Replacements in a three-helix minibinder against a molybdopterin synthase sulfur carrier subunit

The target was the molybdopterin synthase sulfur carrier subunit from a Chloroflexota bacterium, a small protein of the family that supplies sulfur for molybdenum cofactor synthesis. The binder was a minibinder of 88 residues. Structures and outcomes alike were computed, and no affinity was measured.

Target sequence: MQITVRFFASLRQTTGISDCTLDVPDGTNLQQAVELLIARYPSLAAHQASWHFAVNQTYAEPDTLLKPGDIISIFPYMAGG
Starting binder sequence: DMMELYKEAKKIMKEKGMDMKSKESMTVLWILIKILMELHDEDPSIPKDKKLARKKAHEKLEELKKEQGESSASVVKKAKKVFDKLFN

This is the structural model for those sequences.
Amino acid sequence: MQITVRFFASLRQTTGISDCTLDVPDGTNLQQAVELLIARYPSLAAHQASWHFAVNQTYAEPDTLLKPGDIISIFPYMAGG
Amino acid sequence: DMMELYKEAKKIMKEKGMDMKSKESMTVLWILIKILMELHDEDPSIPKDKKLARKKAHEKLEELKKEQGESSASVVKKAKKVFDKLFN
Repeated sequence: MQITVRFFASLRQTTGISDCTLDVPDGTNLQQAVELLIARYPSLAAHQASWHFAVNQTYAEPDTLLKPGDIISIFPYMAGG
Repeated sequence: DMMELYKEAKKIMKEKGMDMKSKESMTVLWILIKILMELHDEDPSIPKDKKLARKKAHEKLEELKKEQGESSASVVKKAKKVFDKLFN
């Protein structure tokens, strides 16, 4: 199945990408999709500790099951709060 | 600097008693970041003009509500209150 990933805030500068698509197995959850994203773009691993996720405009936990055409939005959690 | 705006928005959420561990509050935070980024992407001077930024933020929240329906009404209402304070 195909999903879309979008980077927000400083992550657009860090990755050099505003969005991309991934082909993932049916039944893939959010955490597994992020692992595949990192495998494709290894330089992202250094920054993932601050990442938070939304799926289709709602905040999502790592075990969220993905559907074909889902949009994963990645945003940094600002430390100090 | 946009990072300062993001941090101030989060601070306002806490001042208004939002539990930052909740799914709803994290959805509000995500919406605030997205809209602030969209305002800056449109024109970097917009976040510096408080009256204009507040008006455009409200417009973007109404568009989101139309797209997501009544399930988003609580999140949109909370985000509007944060933008009212942030751009007061």

The site on the target combined strand residues Phe8, His52, Ala54, Ser73, Phe75 and Pro76 with loop residues Ala9, Asn56, Gln57, Thr58, Tyr59, Glu61 and Tyr77, and with Ser10 and Arg12 from a helix. It was therefore largely aromatic, with charged and polar groups around it. Helix 2 of the starting binder supplied most of the interface. Its Trp30 lay against Phe8, Ala54, Gln57, Ser73 and Phe75, and Met26 covered His52, Tyr59, Phe75 and Tyr77. Ile33 met Phe75, Leu29 met Tyr77, Lys23 met Tyr59, and Lys34 met Phe8. Met37 touched Phe8 and Arg12, Asp41 formed a salt bridge with Arg12, and Thr27 hydrogen-bonded to the backbone of Tyr59. Helix 1 added Tyr6 against Ala9 and Lys10 beside Tyr77, and helix 3 added Gln68 against Gln57. This starting binder was the first working design.

Trial 1 was the replacement Trp30 to Val, in the middle of helix 2. The tryptophan had touched Phe8, Ala54, Gln57, Ser73 and Phe75 of the target. Our model estimated that Trp30 to Val strongly diminished binding, and the working design was kept. The variant was not placed on the target with confidence, so no new contacts could be read. Valine is much smaller and has no aromatic ring, which probably left this aromatic patch poorly covered.

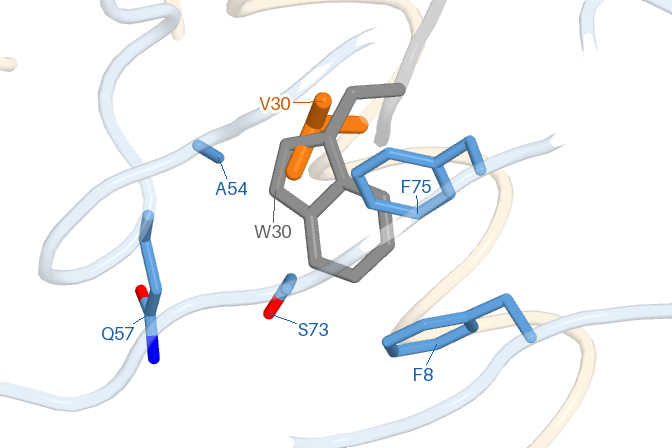
Close-up of Trp30 to Val, with the old side chain in gray, the new one in orange and target residues Phe8, Ala54, Gln57, Ser73 and Phe75 in blue. Each close-up shows one of several predicted models, with close polar atoms joined by dashes; a bond that most other predictions lack is treated as absent in the text.

Trial 2 combined Lys10 to Phe on helix 1 with Met26 to Trp and Asp41 to Phe on helix 2. Lys10 had lain along Tyr77 and Gly81 and hydrogen-bonded to the backbone of Met78, Met26 had covered His52, Tyr59, Phe75 and Tyr77, and Asp41 had paired with Arg12. Against the working design, the triple variant was predicted to lose on affinity by a wide margin, and it was not carried forward. Its docking was too uncertain to yield contacts. Losing the negative charge opposite Arg12 may have contributed, but the three replacements were not separated here.

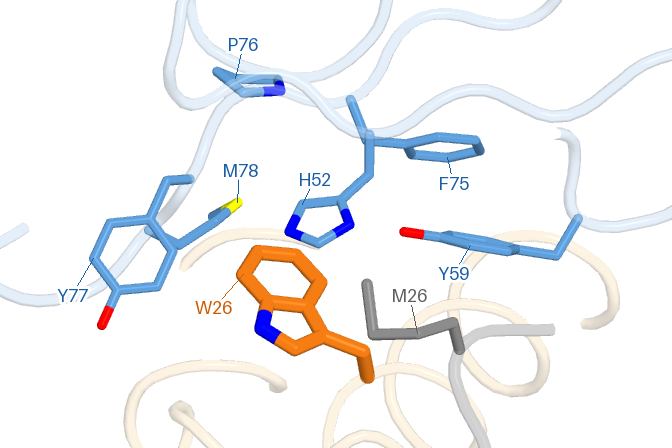
Close-up of Met26 to Trp with target residues His52, Tyr59, Phe75, Pro76, Tyr77 and Met78.

Trial 3 combined Lys14 to Ser on helix 1, Met20 to Leu in the loop before helix 2, and Gln68 to Ser on helix 3. Lys14 had no lasting contact with the target, Met20 only grazed Tyr77, and Gln68 rested on Gln57. In this variant, predicted recognition of the target was about equal to that of the working design, which stayed in place. Ser14 still had no steady contact and Leu20 still grazed Tyr77, while Ser68 kept only a marginal touch on Gln57. The likely reading is that these peripheral positions contributed little.

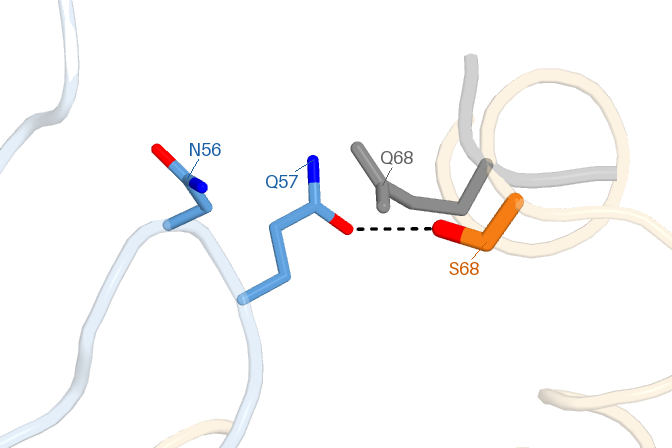
Close-up of Gln68 to Ser with target residues Asn56 and Gln57.

Trial 4 was the replacement Lys23 to Leu, near the start of helix 2, where the lysine had lain against Tyr59. Basically, Lys23 to Leu was predicted to push binding downward, and by a large amount, so the working design did not change. No trustworthy arrangement of the complex emerged. Leucine can still offer a greasy surface to a tyrosine but carries no charge, so the lost positive charge is a plausible cause.

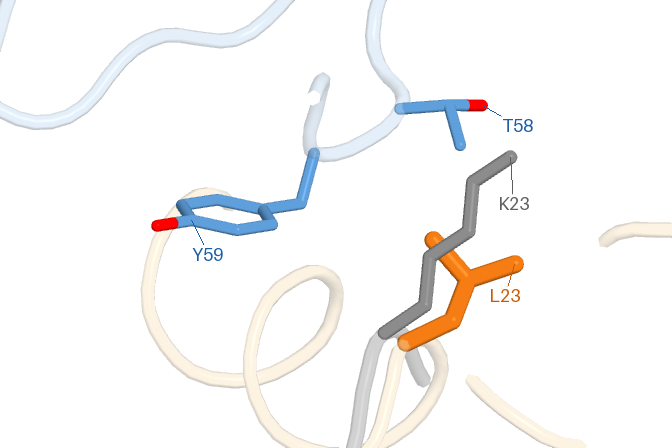
Close-up of Lys23 to Leu, the variant laid onto the earlier design's pose, with target residues Thr58 and Tyr59.

Trial 5 was the replacement Ile33 to Glu, on the face of helix 2 where the isoleucine had met Phe75. Affinity annotation, as predicted, for Ile33 to Glu: a large decline from the working design, which was retained. The model had no confidence in how this variant docked. A negatively charged side chain is a poor partner for a phenylalanine, and that mismatch probably explains the drop.

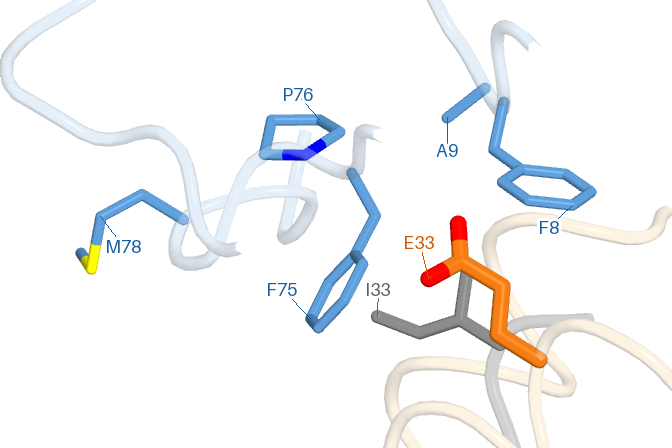
Close-up of Ile33 to Glu with target residues Phe8, Ala9, Phe75, Pro76 and Met78.

Trial 6 combined Lys7 to Ile on helix 1 with Trp30 to Gly and Met37 to Phe on helix 2. Lys7 had made no steady contact, Trp30 had covered its five target residues, and Met37 had touched Phe8 and Arg12. Predicted affinity for this triple variant went down sharply, and the working design stood. Its position on the target could not be assigned reliably. Glycine has no side chain with which to replace the tryptophan's contacts, which may account for part of the loss, though the effects of the three changes cannot be divided.

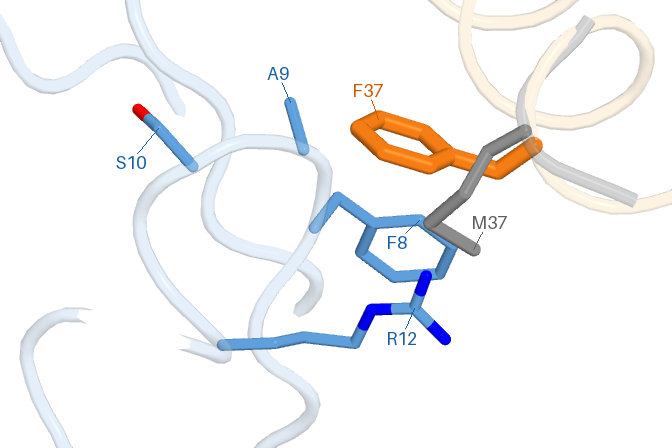
Close-up of Met37 to Phe, the variant laid onto the earlier design's pose, with target residues Phe8, Ala9, Ser10 and Arg12.

Trial 7 was the replacement Met26 to Ile, on helix 2, where the methionine had spanned His52, Tyr59, Phe75 and Tyr77. Our model estimated that Met26 to Ile greatly diminished binding, and the replacement was dropped. No dependable contacts were available for the new side chain. Isoleucine is also hydrophobic but shorter, so it may have been unable to serve all four target residues at once.

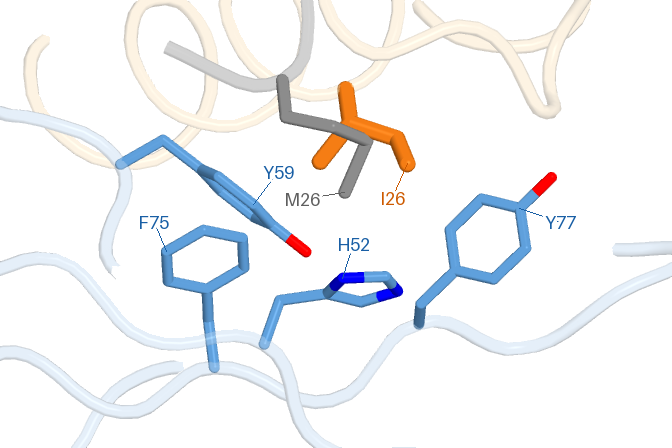
Close-up of Met26 to Ile with target residues His52, Tyr59, Phe75 and Tyr77.

Trial 8 was the replacement Met37 to Arg, toward the end of helix 2, where the methionine had touched Phe8 and Arg12. Against the working design, the Met37 to Arg variant was predicted to lose on affinity by a wide margin, and it was set aside. The computed complex was again uncertain. The new side chain would have brought a second positive charge toward Arg12, and repulsion between the two is the likely reason.

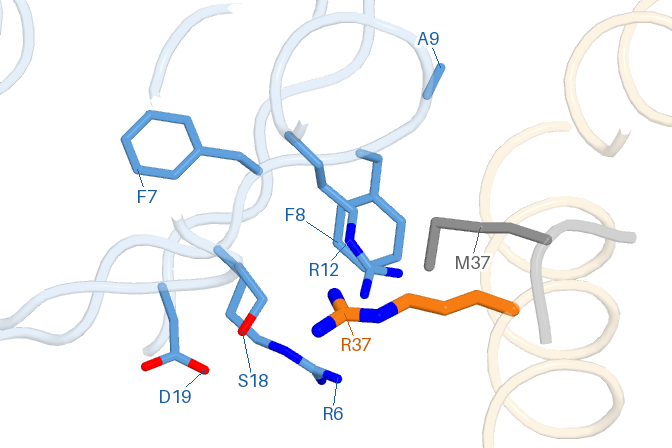
Close-up of Met37 to Arg with target residues Arg6, Phe7, Phe8, Ala9, Arg12, Ser18 and Asp19.

Trial 9 was the replacement Lys10 to Phe alone, on helix 1. The lysine had lain along Tyr77 and Gly81 and hydrogen-bonded to the backbone of Met78. In the Lys10 to Phe variant, predicted recognition of the target was about equal to that of the working design, which was kept. Phe10 rested on Tyr77 and Met78, without the hydrogen bond. Added hydrophobic contact may have offset the lost polar one. The result also suggests that Phe10 by itself was not what undid the triple variant of trial 2.

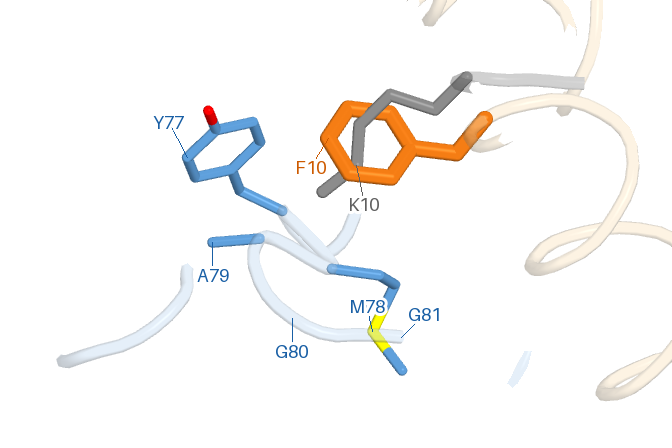
Close-up of Lys10 to Phe with target residues Tyr77, Met78, Ala79, Gly80 and Gly81.

Trial 10 combined Lys10 to Met on helix 1 with Lys23 to Trp and Leu29 to Ile on helix 2. Lys10 had its contacts with Tyr77, Met78 and Gly81, Lys23 lay against Tyr59, and Leu29 lay against Tyr77. Basically, this combination was predicted to push binding downward, and far, so the working design was unchanged. The model did not settle on a credible complex. Tryptophan, like the leucine of trial 4, removed the positive charge at position 23, a possible cause that this trial could not isolate.

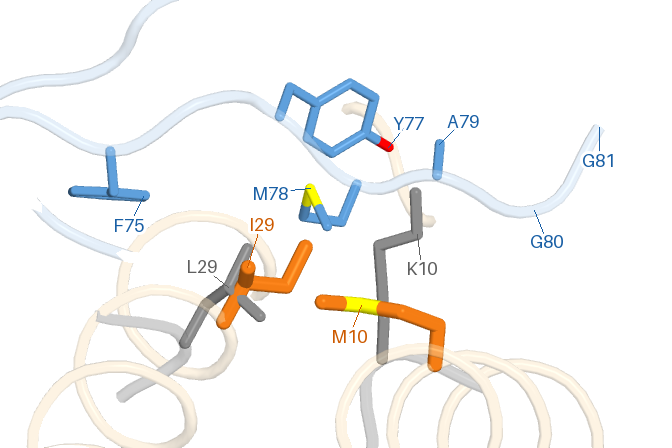
Close-up of Lys10 to Met and Leu29 to Ile with target residues Phe75, Tyr77, Met78, Ala79, Gly80 and Gly81.

Trial 11 combined Lys14 to Asn on helix 1 with Leu29 to Met and Met37 to Tyr on helix 2. Lys14 had no steady contact, Leu29 met Tyr77, and Met37 met Phe8 and Arg12. Affinity annotation, as predicted, for this combination: a plain decline from the working design, which remained in use. The variant's contacts could not be assigned with confidence, and nothing in them shows which replacement was responsible.

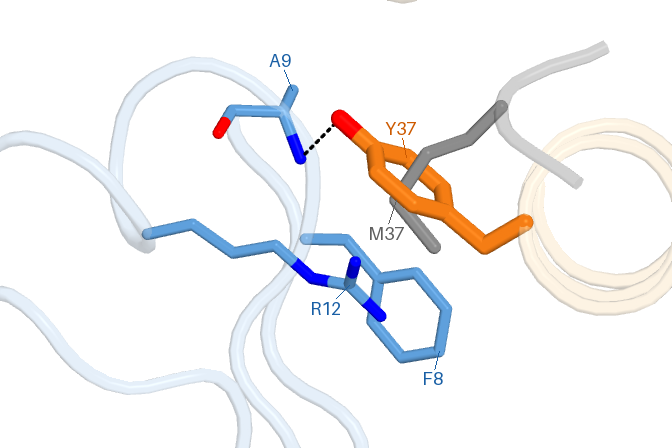
Close-up of Met37 to Tyr with target residues Phe8, Ala9 and Arg12.

Trial 12 was the replacement Met37 to Leu, at the same place beside Phe8 and Arg12. Predicted affinity for the Met37 to Leu variant went down, plainly though not drastically, and the methionine was kept. The placement was uncertain. Since leucine and methionine are both hydrophobic and similar in size, the contacts offer no clear explanation.

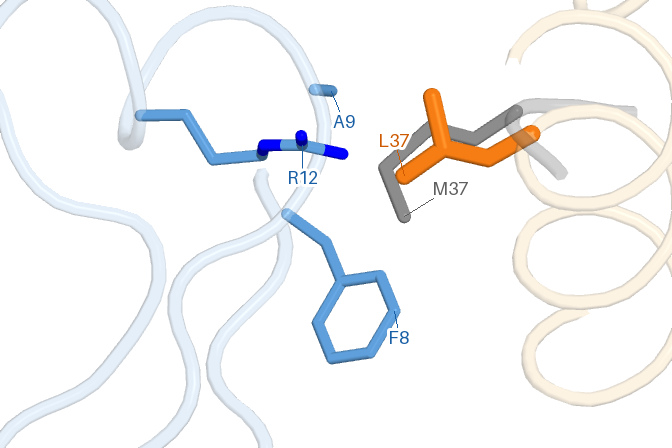
Close-up of Met37 to Leu with target residues Phe8, Ala9 and Arg12.

Trial 13 was the replacement Met37 to Gln, again in place of the methionine that touched Phe8 and Arg12. Our model estimated that Met37 to Gln boosted binding by a clear step, and the variant became the working design. Gln37 held on to Phe8 and Arg12 and added a hydrogen bond to the backbone of Ala9. That polar contact, which methionine could not make, is the probable source of the gain.

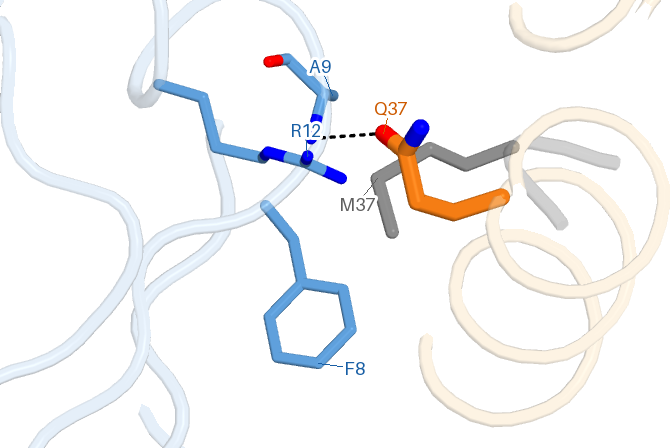
Close-up of Met37 to Gln with target residues Phe8, Ala9 and Arg12.

Trial 14 was the replacement Trp30 to Phe, made with Gln37 in place. In this working design the tryptophan touched Phe8, Ala54, Ser73 and Phe75. Against the working design, the Trp30 to Phe variant was predicted to win on affinity by a wide margin, and it was carried forward. Phe30 kept all four contacts and also met Gln57, while nearby Lys34 gained a hydrogen bond to Gln57. A smaller aromatic ring apparently suited this patch better than the larger one.

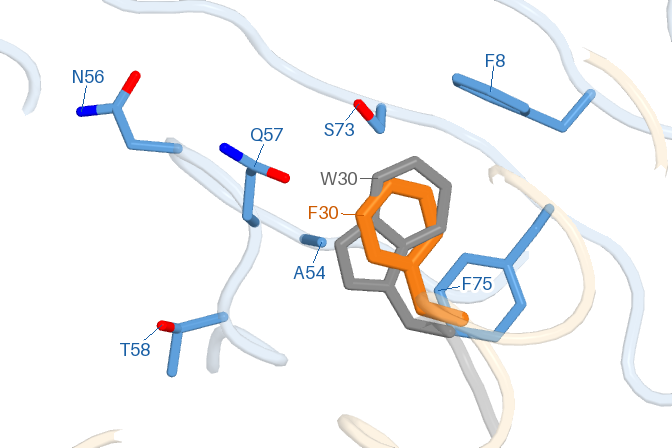
Close-up of Trp30 to Phe with target residues Phe8, Ala54, Asn56, Gln57, Thr58, Ser73 and Phe75.

Trial 15 combined Phe30 to Leu and Gln37 to Asp on helix 2 with Asp49 to Asn in a loop. Phe30 had its five contacts, Gln37 touched Phe8 and Arg12 and hydrogen-bonded to both Arg12 and the backbone of Ala9, and Asp49 had no steady contact. In this variant, predicted recognition of the target was much poorer than in the working design, which was retained. Leu30 no longer reached Ala54, and the hydrogen bond from Lys34 to Gln57 disappeared. Asp37 kept its bond to the backbone of Ala9 and formed a salt bridge with Arg12, and Asn49 remained without steady contact. Loss of the aromatic ring at position 30 may explain the drop, although the trial did not isolate it.

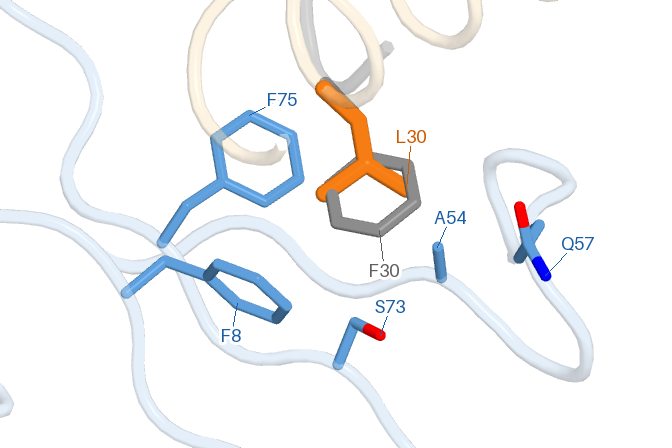
Close-up of Phe30 to Leu with target residues Phe8, Ala54, Gln57, Ser73 and Phe75.

Trial 16 combined Lys10 to Met on helix 1 with Lys23 to Arg and Gln37 to Asp on helix 2, with Phe30 retained. Lys10 had touched Tyr77 and Gly81 and bonded to the backbone of Met78, Lys23 had lain against Tyr59, and Gln37 had its contacts with Phe8, Ala9 and Arg12. Basically, this combination was predicted to push binding upward by a clear step, and it became the working design. Met10 kept only Tyr77. Arg23 stayed on Tyr59, hydrogen-bonded to its backbone and formed a salt bridge with Glu61. Asp37 kept the bond to the backbone of Ala9 and paired with Arg12. The two new salt bridges between opposite charges plausibly helped, but the shares of the three replacements remain unknown.

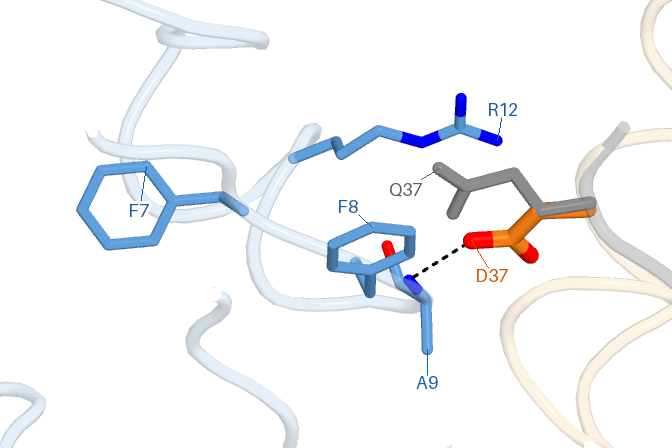
Close-up of Gln37 to Asp with target residues Phe7, Phe8, Ala9 and Arg12.

The variant from trial 16 was the best design overall, predicted to bind far better than the starting binder. It carried Met10, Arg23, Phe30 and Asp37.

Final binder sequence: DMMELYKEAMKIMKEKGMDMKSRESMTVLFILIKILDELHDEDPSIPKDKKLARKKAHEKLEELKKEQGESSASVVKKAKKVFDKLFN

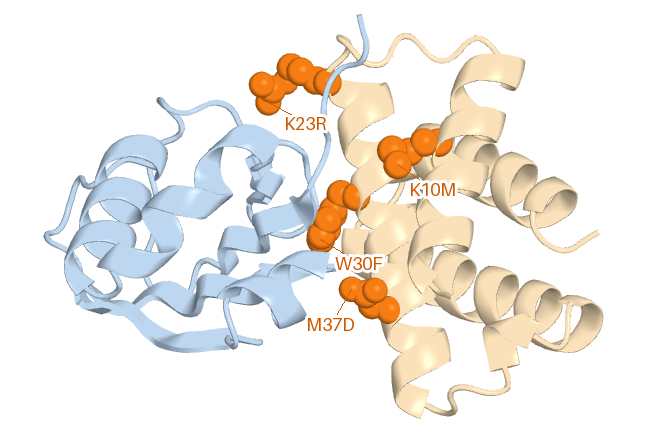
The whole final complex, with the target in pale blue, the binder in pale orange and the side chains that differ from the starting design as orange spheres.

Taken together, the predictions favored a binder whose second helix carries the interface. Position 30 wanted an aromatic side chain, and phenylalanine was preferred to tryptophan against Phe8, Ala54, Gln57, Ser73 and Phe75. Valine alone was predicted to be far weaker, and glycine and leucine appeared only in combinations that also fell sharply. Positions 26 and 33 favored the original methionine and isoleucine, facing Phe75 and its neighbors; shortening the first or charging the second was costly in the model.

Position 37, beside Ala9 and Arg12, favored a polar side chain. Glutamine helped on its own, and aspartate was part of the best design, though also of a failed combination that lost the ring at position 30. Arginine and leucine were predicted to be worse there, and phenylalanine and tyrosine occurred only in weaker combinations. Position 23 favored a positive charge near Tyr59 and Glu61. Leucine was clearly disfavored there, while the cases for arginine and against tryptophan rest on combined changes. Asp41 is best kept opposite Arg12, although its only replacement was tested alongside others.

Position 10 was more tolerant, since phenylalanine matched lysine and methionine was accepted in the best design. Positions 14, 20 and 68 could change together with little predicted effect. The main things to avoid were a lost aromatic ring at position 30, a negative charge against Phe75 and a positive charge beside Arg12.